The target was a peptidase from Pseudomonas, possibly a single domain of it.

Target sequence: MPLTKANQQLRRDLKAIALNLEQSCVDLGKLAEKLSDADAIALAGLVGTLYEESSRLAGYADEVKARRIVRGKAQ

Starting antibody Fv, with heavy (HC) and light (LC) chains each numbered sequentially: VH: EVQLVESGGGLVQPGGSLRLSCAASGFTYDDYSMHWVRQAPGKGLEWVASIRTSNGKTYYADSVKGRFTISADTSKNTAYLQMNSLRAEDTAVYYCARGPSSGSLSSDVYWGQGTLVTVSS VL: DIQMTQSPSSLSASVGDRVTITCRASQSIYYYLAWYQQKPGKAPKLLIYSDRRLQSGVPSRFSGSRSGTDFTLTISSLQPEDFATYYCQQEDLLGIWTFGQGTKVEIK

Co-folded model of the target and the binder:
């Protein structure tokens, strides 16, 4: 039973947002080389938080595929 | 293709010195880190030292601090490990590795094949 | 100082078995963990980076996961070529690495 177009798009959107956050984590991590050790440690914590948000969104995309999250029609 | 080749290993007496080299080939930017990792016979991997080539920052494991010095010559794509006051427990295969300068989402990690250092009377 | 405690130290399994190896960090390291495979006489080979990202060329039977400070490497169906020692490694933004003590996987 295939996903509806709305749910295919929702899954695709969630994956794309997760990938964008992941890329932001990579880009922010590269800035650490320009920081003091203390600032790099602080940045690592912030980047770690963003990575967990990315992972959570990727998980939601999996739940859309598994039909545990479903976008219905309004009205 | 990046390749890393270690050299300079050998037999040395306790208290002696030895200098290891890690020659990289294939193009890399200045934005990487070089690491030395050692493995004693039958034992696990132990990180020894690193240098970030873009700014020259260095870090050392406590077990080698004050005795070993990591350096790099980016014009030759070569990293070095100067080992002084060697002890029997320094006996190991020494690997060099190239890692990302930052960002733990990078798969940009390469290893050499290792060079053996034996510290024995 | 961050310590990585890896378990088990060794295991024996049959081809086709599901194998799990765990690594515990002494403090939060977020997603800054890698897994390596090492065969006798060879340099370590990167399998997993950033706690769960699969390195190019590594078979999909390998996967990584994290729960708090506990990290798991899973081999879903052990193959003969998977005989090796596996290491977890903390990777930070400063350039300091810390390895677990290793897990030797033996295939009968």
């Amino acid at each position: 039973m295939p996903l509806t177009k709305a749910n295919q798009q929702l899954r695709r959107d969630l994956k794309a947002i997760a990938l964008n956050l992941e890329q932001s984590c990579v880009d922010l991590g590269k800035l650490a080389e320009k920081l003091s050790d203390a600032d790099a440690i602080a940045l690592a914590g912030l980047v770690g938080t963003l990575y967990e948000e990315s992972s959570r969104l990727a998980g939601y995309a999996d739940e859309v595929k598994a039909r545990r999250i479903v976008r219905g029609k309004a009205q | 293709e990046v390749q890393l080749v270690e050299s300079g290993g050998g037999l040395v007496q306790p208290g002696g010195s030895l200098r290891l080299s890690c020659a990289a080939s294939g193009f890399t930017y200045d934005d990487y880190s070089m690491h030395w990792v050692r493995q004693a016979p039958g034992k696990g991997l132990e990180w020894v030292a690193s240098i970030r080539t873009s700014n020259g920052k260095t870090y050392y494991a406590d077990s080698v601090k004050g005795r070993f010095t990591i350096s790099a010559d980016t014009s030759k794509n070569t990293a070095y490990l100067q080992m002084n006051s060697l002890r029997a427990e320094d006996t190991a295969v020494y690997y060099c590795a190239r890692g990302p300068s930052s960002g733990s989402l990078s798969s940009d990690v390469y290893w050499g094949q290792g060079t053996l250092v034996t510290v024995s009377s | 100082d961050i310590q990585m405690t890896q378990s088990p130290s060794s295991l024996s399994a049959s081809v086709g078995d599901r194998v799990t190896i765990t690594c515990r960090a002494s403090q939060s390291i977020y997603y800054y963990l890698a897994w390596y495979q090492q065969k006798p006489g060879k340099a370590p080979k990167l399998l997993i980076y950033s706690d769960r990202r699969l390195q190019s060329g590594v078979p999909s039977r390998f996967s990584g996961s994290r729960s708090g400070t506990d990290f798991t490497l899973t081999i879903s169906s052990l193959q003969p070529e998977d005989f090796a020692t596996y290491y977890c490694q903390q990777e930070d933004l400063l350039g300091i690495w810390t390895f677990g003590q290793g897990t030797k996987v033996e295939i009968k």

All structures and binding outcomes described here came from computation, and none was measured.

The first design carried LC p.Leu93Met in CDR-L3, where the leucine had rested against target Ala32 and Ala44. The mutation was predicted to be helpful. Methionine kept those contacts and also reached target Ala40 and Val47, while HC Arg52 gained a salt bridge and HC Ser54 a hydrogen bond to target Glu33. The longer, flexible side chain probably fitted this nonpolar helical surface more fully. This design became the parent sequence.

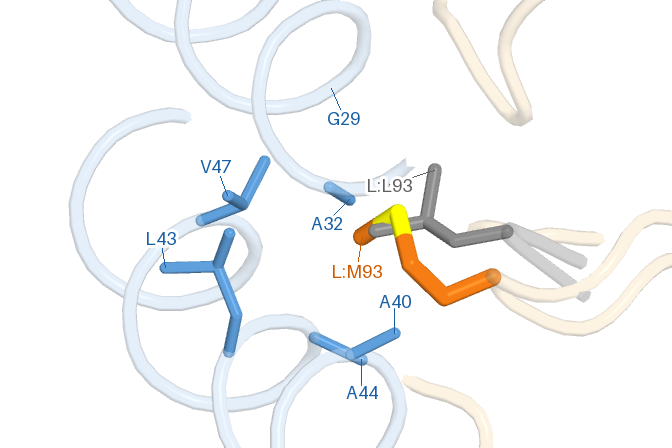
LC p.Leu93Met beside target Ala32, Ala40, Ala44 and Val47, with the old side chain gray, the new one orange and target residues blue. Each close-up shows one of several predicted models, with close polar atoms joined by dashes; a bond that most other predictions lack is treated as absent in the text.

The next design combined LC p.Tyr30Asn with LC p.Met93Phe. The CDR-L1 tyrosine had lain across target Ala44, Gly45 and Gly48, and the methionine had covered the patch just described. Computed binding went down. LC Asn30 made no lasting contact, and LC Phe93 gave up target Ala40 while reaching Gly29 and Leu43. Either the missing ring at position 30 or the rigid one at 93 could have been responsible.

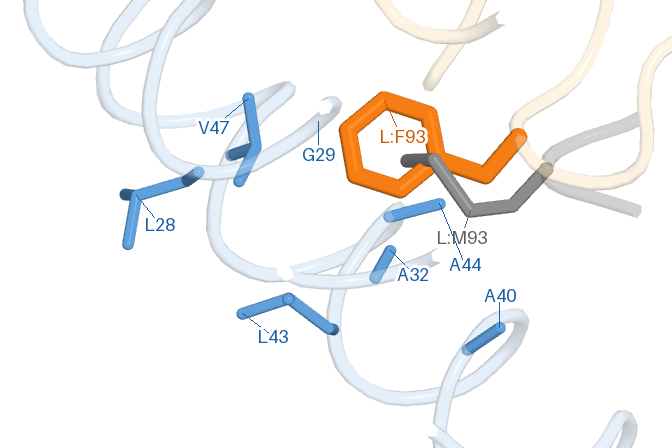
LC p.Met93Phe among target Gly29, Ala32, Ala40, Leu43, Ala44 and Val47.

LC p.Tyr30Val then replaced that same tyrosine over target Ala44, Gly45 and Gly48, this time alone. The modelled interaction got weaker. Valine only grazed target Tyr51, and the salt bridge from LC Arg66 to target Glu52 disappeared. Alanine and glycine leave a flat stretch of helix, which a ring could probably cover better than a short, branched side chain.

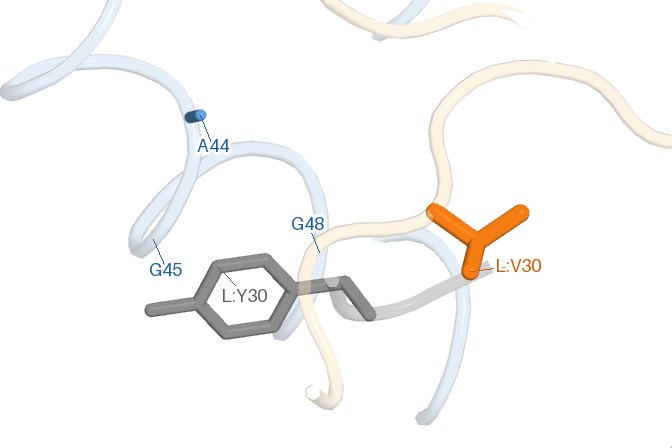
LC p.Tyr30Val near target Ala44, Gly45 and Gly48.

LC p.Tyr32Gly removed a CDR-L1 side chain from a residue that had hydrogen-bonded to the backbone of target Ala44. It was predicted to be harmless, with no clear gain. Glycine scarcely met target Tyr51, and LC Tyr30 and Tyr31 lost contact with target Gly48. However, LC Ser28 gained a hydrogen bond to target Glu52, and LC Asp51 gained one to target Ser55. These changes may have offset each other, and the parent sequence stayed as it was.

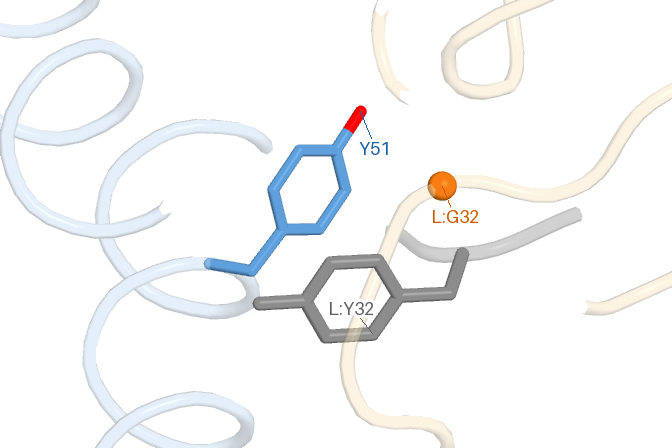
LC p.Tyr32Gly near target Tyr51, with the old binder overlaid on the new pose.

In CDR-H2, HC p.Arg52Lys altered an arginine that had leaned against target Glu33 and formed a salt bridge with it. Computed binding was essentially unchanged, and the mutation was not kept. Lysine retained the positive charge but hardly reached the glutamate, suggesting that this particular salt bridge mattered little as long as a positive charge stayed nearby.

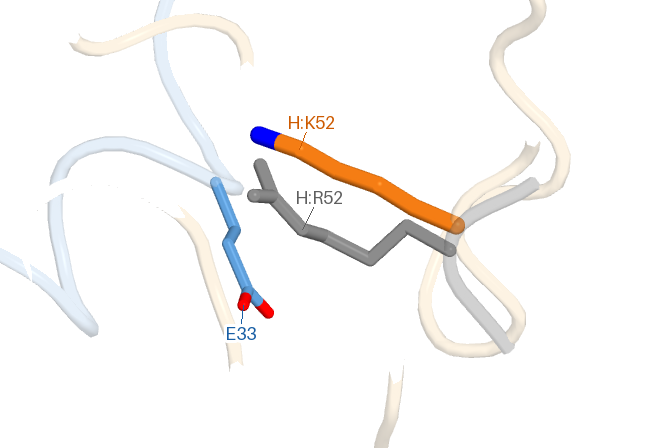
HC p.Arg52Lys beside target Glu33.

LC p.Asp92Met changed a CDR-L3 aspartate that had made no consistent contact with the target. The calculation strongly disfavored it. Methionine reached target Ala44, but LC Tyr30 lost its contact there, and HC Leu105 left target Glu22 and Tyr51. The new side chain may have displaced its neighbor, or the aspartate may have helped to shape the loop.

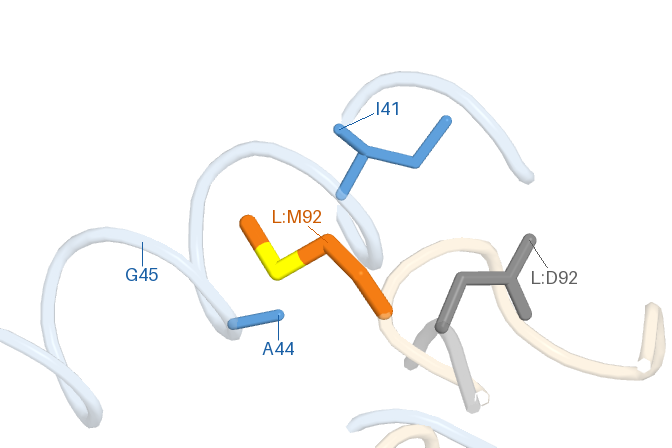
LC p.Asp92Met near target Ile41, Ala44 and Gly45.

Further along that loop, LC p.Leu94Tyr replaced a leucine nestled against target Asp37 and Ile41. This was predicted to be very harmful. The complex could not be modelled reliably, so no new contacts could be assigned. One possible reason was that the longer, rigid tyrosine did not fit the space leucine had occupied.

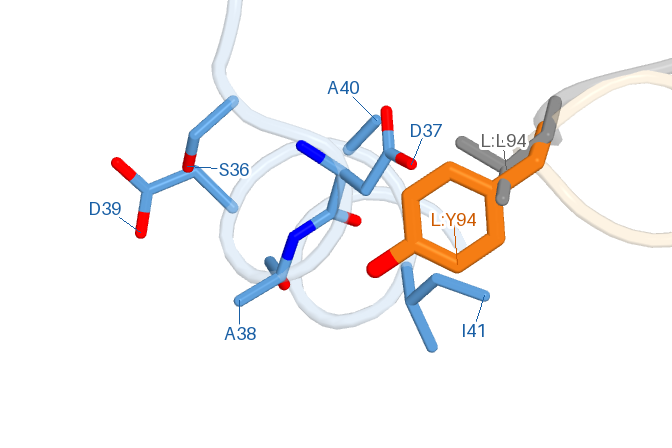
LC p.Leu94Tyr near target Asp37 and Ile41, with the variant overlaid on the earlier design's pose.

Another design paired HC p.Ser102Pro in CDR-H3 with LC p.Tyr32Gly. The serine's backbone had hydrogen-bonded to target Glu33, and the tyrosine had bonded to the backbone of target Ala44. The modelled interaction got stronger. Proline settled against target Val26, while LC Gly32 again only brushed target Tyr51. In CDR-L2, LC Ser50 gained a hydrogen bond to target Glu22, and LC Asp51 and Arg52 both bonded to target Ser55.

Since the glycine alone had been neutral, the gain probably came from proline, whose ring offers nonpolar surface and can stiffen a loop, or from the two acting together. Both mutations entered the parent sequence.

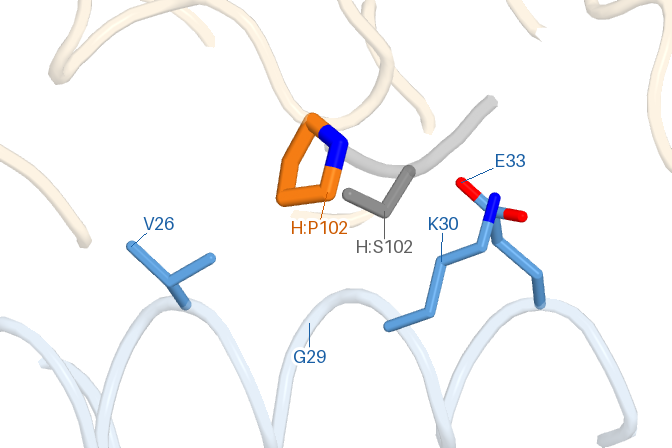
HC p.Ser102Pro near target Val26, Gly29, Lys30 and Glu33.

HC p.Asn55Arg lengthened a CDR-H2 residue that had hydrogen-bonded to the backbone of target Glu33. Computed binding dropped sharply. Arginine kept that bond and also pressed against the glutamate, but HC Pro102 lost target Val26 and HC Leu105 lost target Tyr51. Accommodating the larger side chain may have pulled CDR-H3 away from the target.

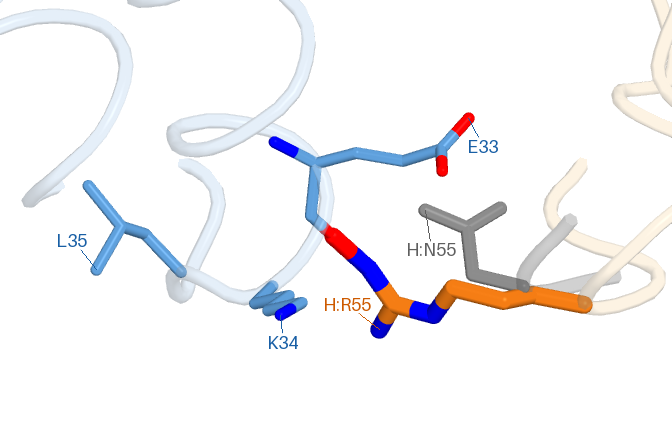
HC p.Asn55Arg beside target Glu33, Lys34 and Leu35.

LC p.Arg53Glu reversed the charge of a CDR-L2 residue that had formed a salt bridge with target Glu22. The mutation was predicted to be harmless but offered no advantage, and it was not kept. Glutamate made only a glancing contact with target Lys15, and LC Ser50 lost its bond to target Glu22. These polar contacts probably contributed little, as is common where water competes for them.

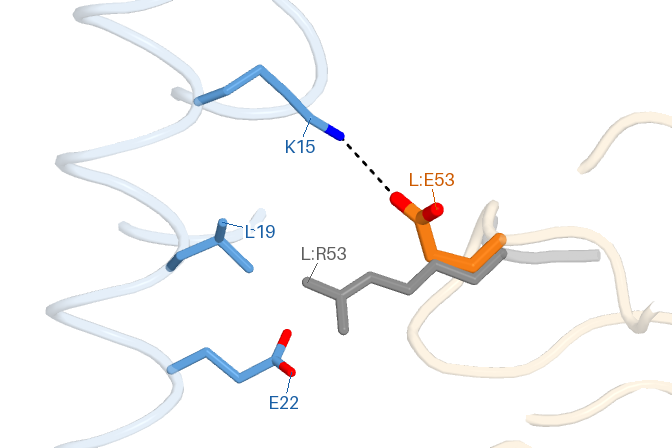
LC p.Arg53Glu near target Lys15, Leu19 and Glu22.

With HC p.Ser101Pro, a proline replaced the CDR-H3 serine that had hydrogen-bonded to target Glu33. The modelled interaction got much weaker. The new residue had no stable target contact, HC Asn55 lost its bond to the Glu33 backbone, and HC Pro102 left target Val26. Proline cannot donate a hydrogen bond, and consecutive prolines may have forced the loop into an unsuitable shape.

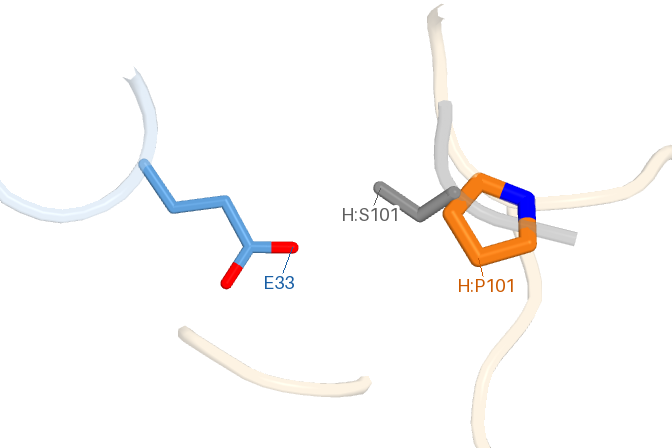
HC p.Ser101Pro beside target Glu33.

HC p.Lys57Gln and HC p.Tyr59Leu were made together in CDR-H2. The lysine had formed a salt bridge with target Asp37 and a hydrogen bond to the backbone of target Leu35, while the tyrosine had lain against Asp37 and hydrogen-bonded to it. The pair was heavily disfavored by the calculation, which gave no trustworthy binding arrangement. Removing both the charge and the hydroxyl that served Asp37 may have released an anchor, though their separate shares were unknown.

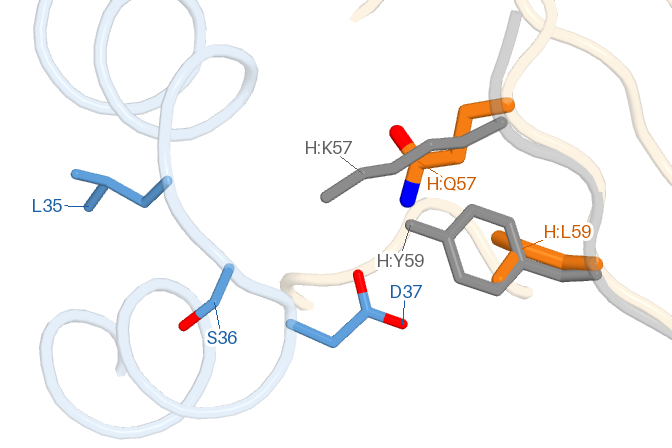
HC p.Lys57Gln and p.Tyr59Leu near target Leu35, Ser36 and Asp37, with the variant overlaid on the earlier design's pose.

HC p.Tyr59Lys changed only the tyrosine that had covered and hydrogen-bonded to target Asp37. Computed binding went down steeply. Lysine did form a salt bridge with Asp37, but HC Asp31 lost its bridge to target Lys30, and HC Ser54 and Asn55 lost their bonds to target Glu33. A complementary charge apparently could not replace the ring and hydroxyl, which may have held this part of the heavy chain in position.

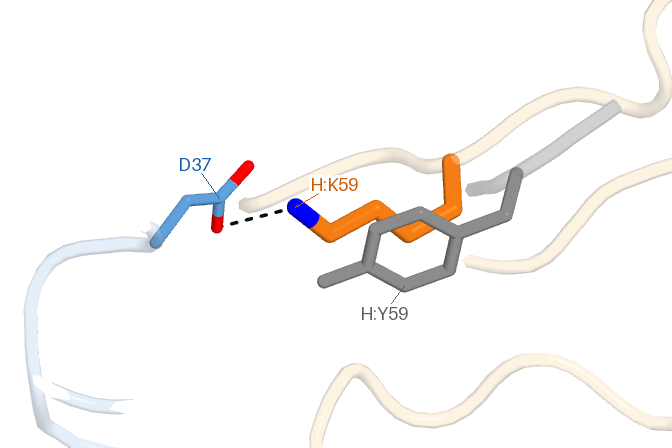
HC p.Tyr59Lys beside target Asp37.

The following design joined HC p.Lys57Asn with HC p.Pro102Ile. The lysine had engaged target Asp37 and the Leu35 backbone, and the proline had touched target Val26. Together they were predicted to be harmful. Asparagine made only marginal contact with Asp37, whereas isoleucine kept Val26 and added target Gly29. The lost salt bridge was a plausible cause, but so was a looser CDR-H3 without proline.

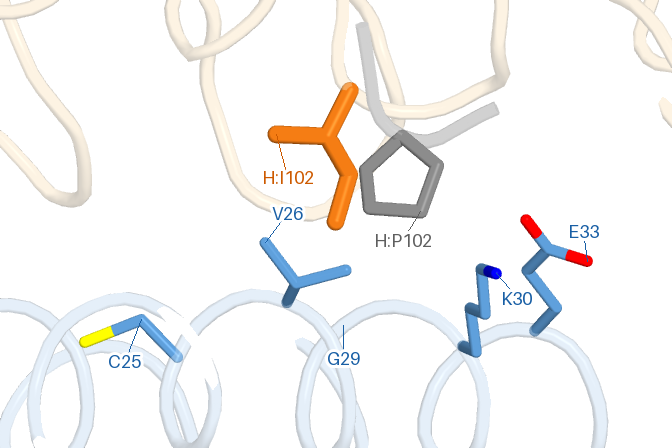
HC p.Pro102Ile near target Cys25, Val26, Gly29, Lys30 and Glu33.

LC p.Tyr31Gly stripped the ring from a CDR-L1 residue that had rested on target Val47. The modelled interaction became far weaker. Glycine merely skimmed target Tyr51. Although LC Tyr30 took up contact with target Val47 and LC Arg66 formed a salt bridge with target Glu52, the heavy chain lost contacts with target Val26 and Glu33. The ring had probably filled space between the target helices and steadied the wider interface.

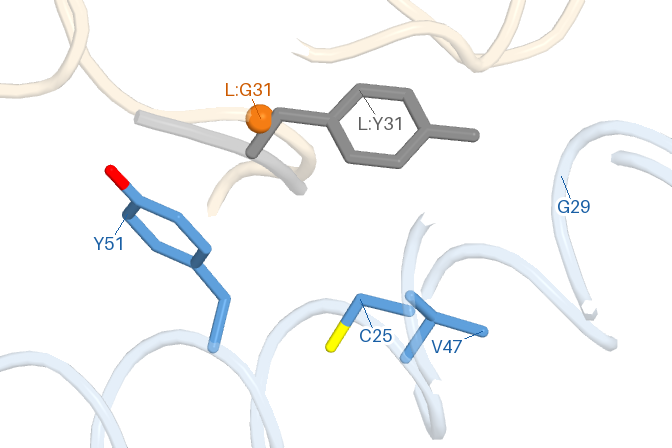
LC p.Tyr31Gly near target Cys25, Gly29, Val47 and Tyr51.

LC p.Tyr30His substituted the adjacent tyrosine, which in the current parent sequence touched only target Ala44. The calculation strongly favored it. Histidine kept that contact, and LC Met93 picked up target Ala32. Such small contact changes did not explain the size of the gain. A compact ring may have suited the flat surface while crowding its neighbors less, which would also fit the poorer result with valine. The mutation was carried into the parent sequence.

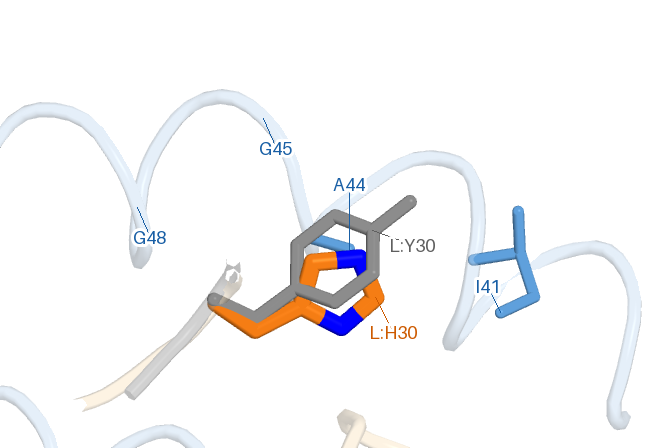
LC p.Tyr30His near target Ile41, Ala44, Gly45 and Gly48.

HC p.Ser54Lys was then combined with LC p.Gly32Arg. The serine had hydrogen-bonded to target Glu33, and the glycine had sat just within reach of target Tyr51. Computed binding fell a long way. Lysine scarcely contacted Glu33, arginine found no regular partner, and the antibody shifted on the target, losing the bridge to target Lys30 and hydrogen bonds to target Ser55. Either long, charged side chain might have forced the move.

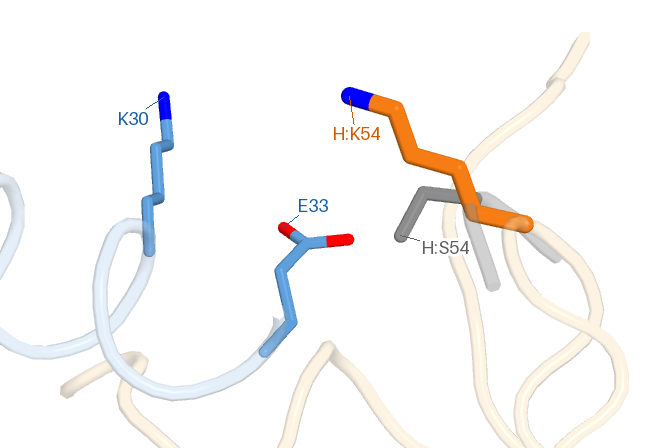
HC p.Ser54Lys near target Lys30 and Glu33.

LC p.Met93Leu and LC p.Leu94Ile made a conservative pair in CDR-L3. Methionine had spanned target Ala32, Ala40, Leu43, Ala44 and Val47, and leucine had met target Asp37 and Ile41. The design was disfavored by the calculation. LC Leu93 reached the same residues as methionine, but LC Ile94 lost target Ile41 and only brushed Asp37 and Ala40. Branching near the backbone may have spoiled the fit at 94, although leucine at 93 had also been the weaker choice earlier and could have shared the blame.

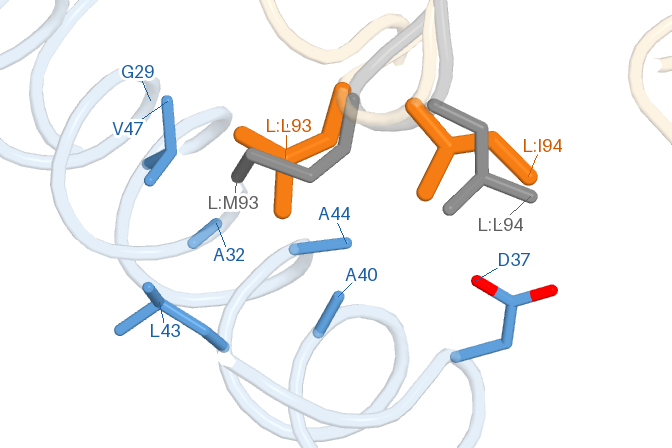
LC p.Met93Leu and p.Leu94Ile near target Ala32, Asp37, Ala40, Ile41, Ala44 and Val47.

The best design overall carried HC p.Ser102Pro, LC p.Tyr30His, LC p.Tyr32Gly and LC p.Leu93Met. Its interface was modelled with confidence, and its predicted binding was far stronger than that of the starting antibody.

Final sequence: VH: EVQLVESGGGLVQPGGSLRLSCAASGFTYDDYSMHWVRQAPGKGLEWVASIRTSNGKTYYADSVKGRFTISADTSKNTAYLQMNSLRAEDTAVYYCARGPSPGSLSSDVYWGQGTLVTVSS VL: DIQMTQSPSSLSASVGDRVTITCRASQSIHYGLAWYQQKPGKAPKLLIYSDRRLQSGVPSRFSGSRSGTDFTLTISSLQPEDFATYYCQQEDMLGIWTFGQGTKVEIK

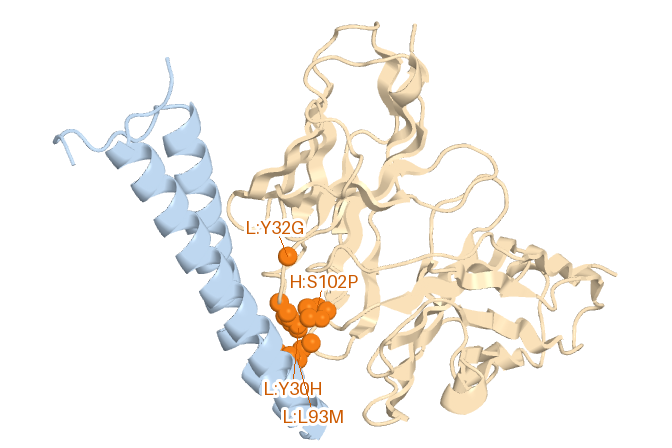
The final complex, with the target pale blue, the binder pale orange and side chains that differ from the start shown as orange spheres.

Overall, the predictions favored well-fitted nonpolar coverage of the target helices. That meant a flexible methionine at LC 93 over target Ala32, Ala40, Leu43, Ala44 and Val47, a leucine at LC 94 against target Asp37 and Ile41, a tyrosine at LC 31 over target Cys25 and Val47, and a compact histidine ring at LC 30 on target Ala44. Proline at HC 102 was favored alongside glycine at LC 32, although its contact with target Val26 was not a steady feature of the final model.

On the polar side, the predictions favored keeping HC Tyr59, probably with HC Lys57, on target Asp37, and small hydrogen-bonding residues at HC 55, HC 101 and perhaps HC 54 around target Glu33. The salt bridges from HC Arg52 to target Glu33 and from LC Arg53 to target Glu22 appeared dispensable. The calculations argued against long basic side chains at HC 55 or 59, proline at HC 101, methionine at LC 92, tyrosine at LC 94, and loss of the ring at LC 30 or 31. A new local contact brought no predicted benefit when it came at the cost of several others across the interface.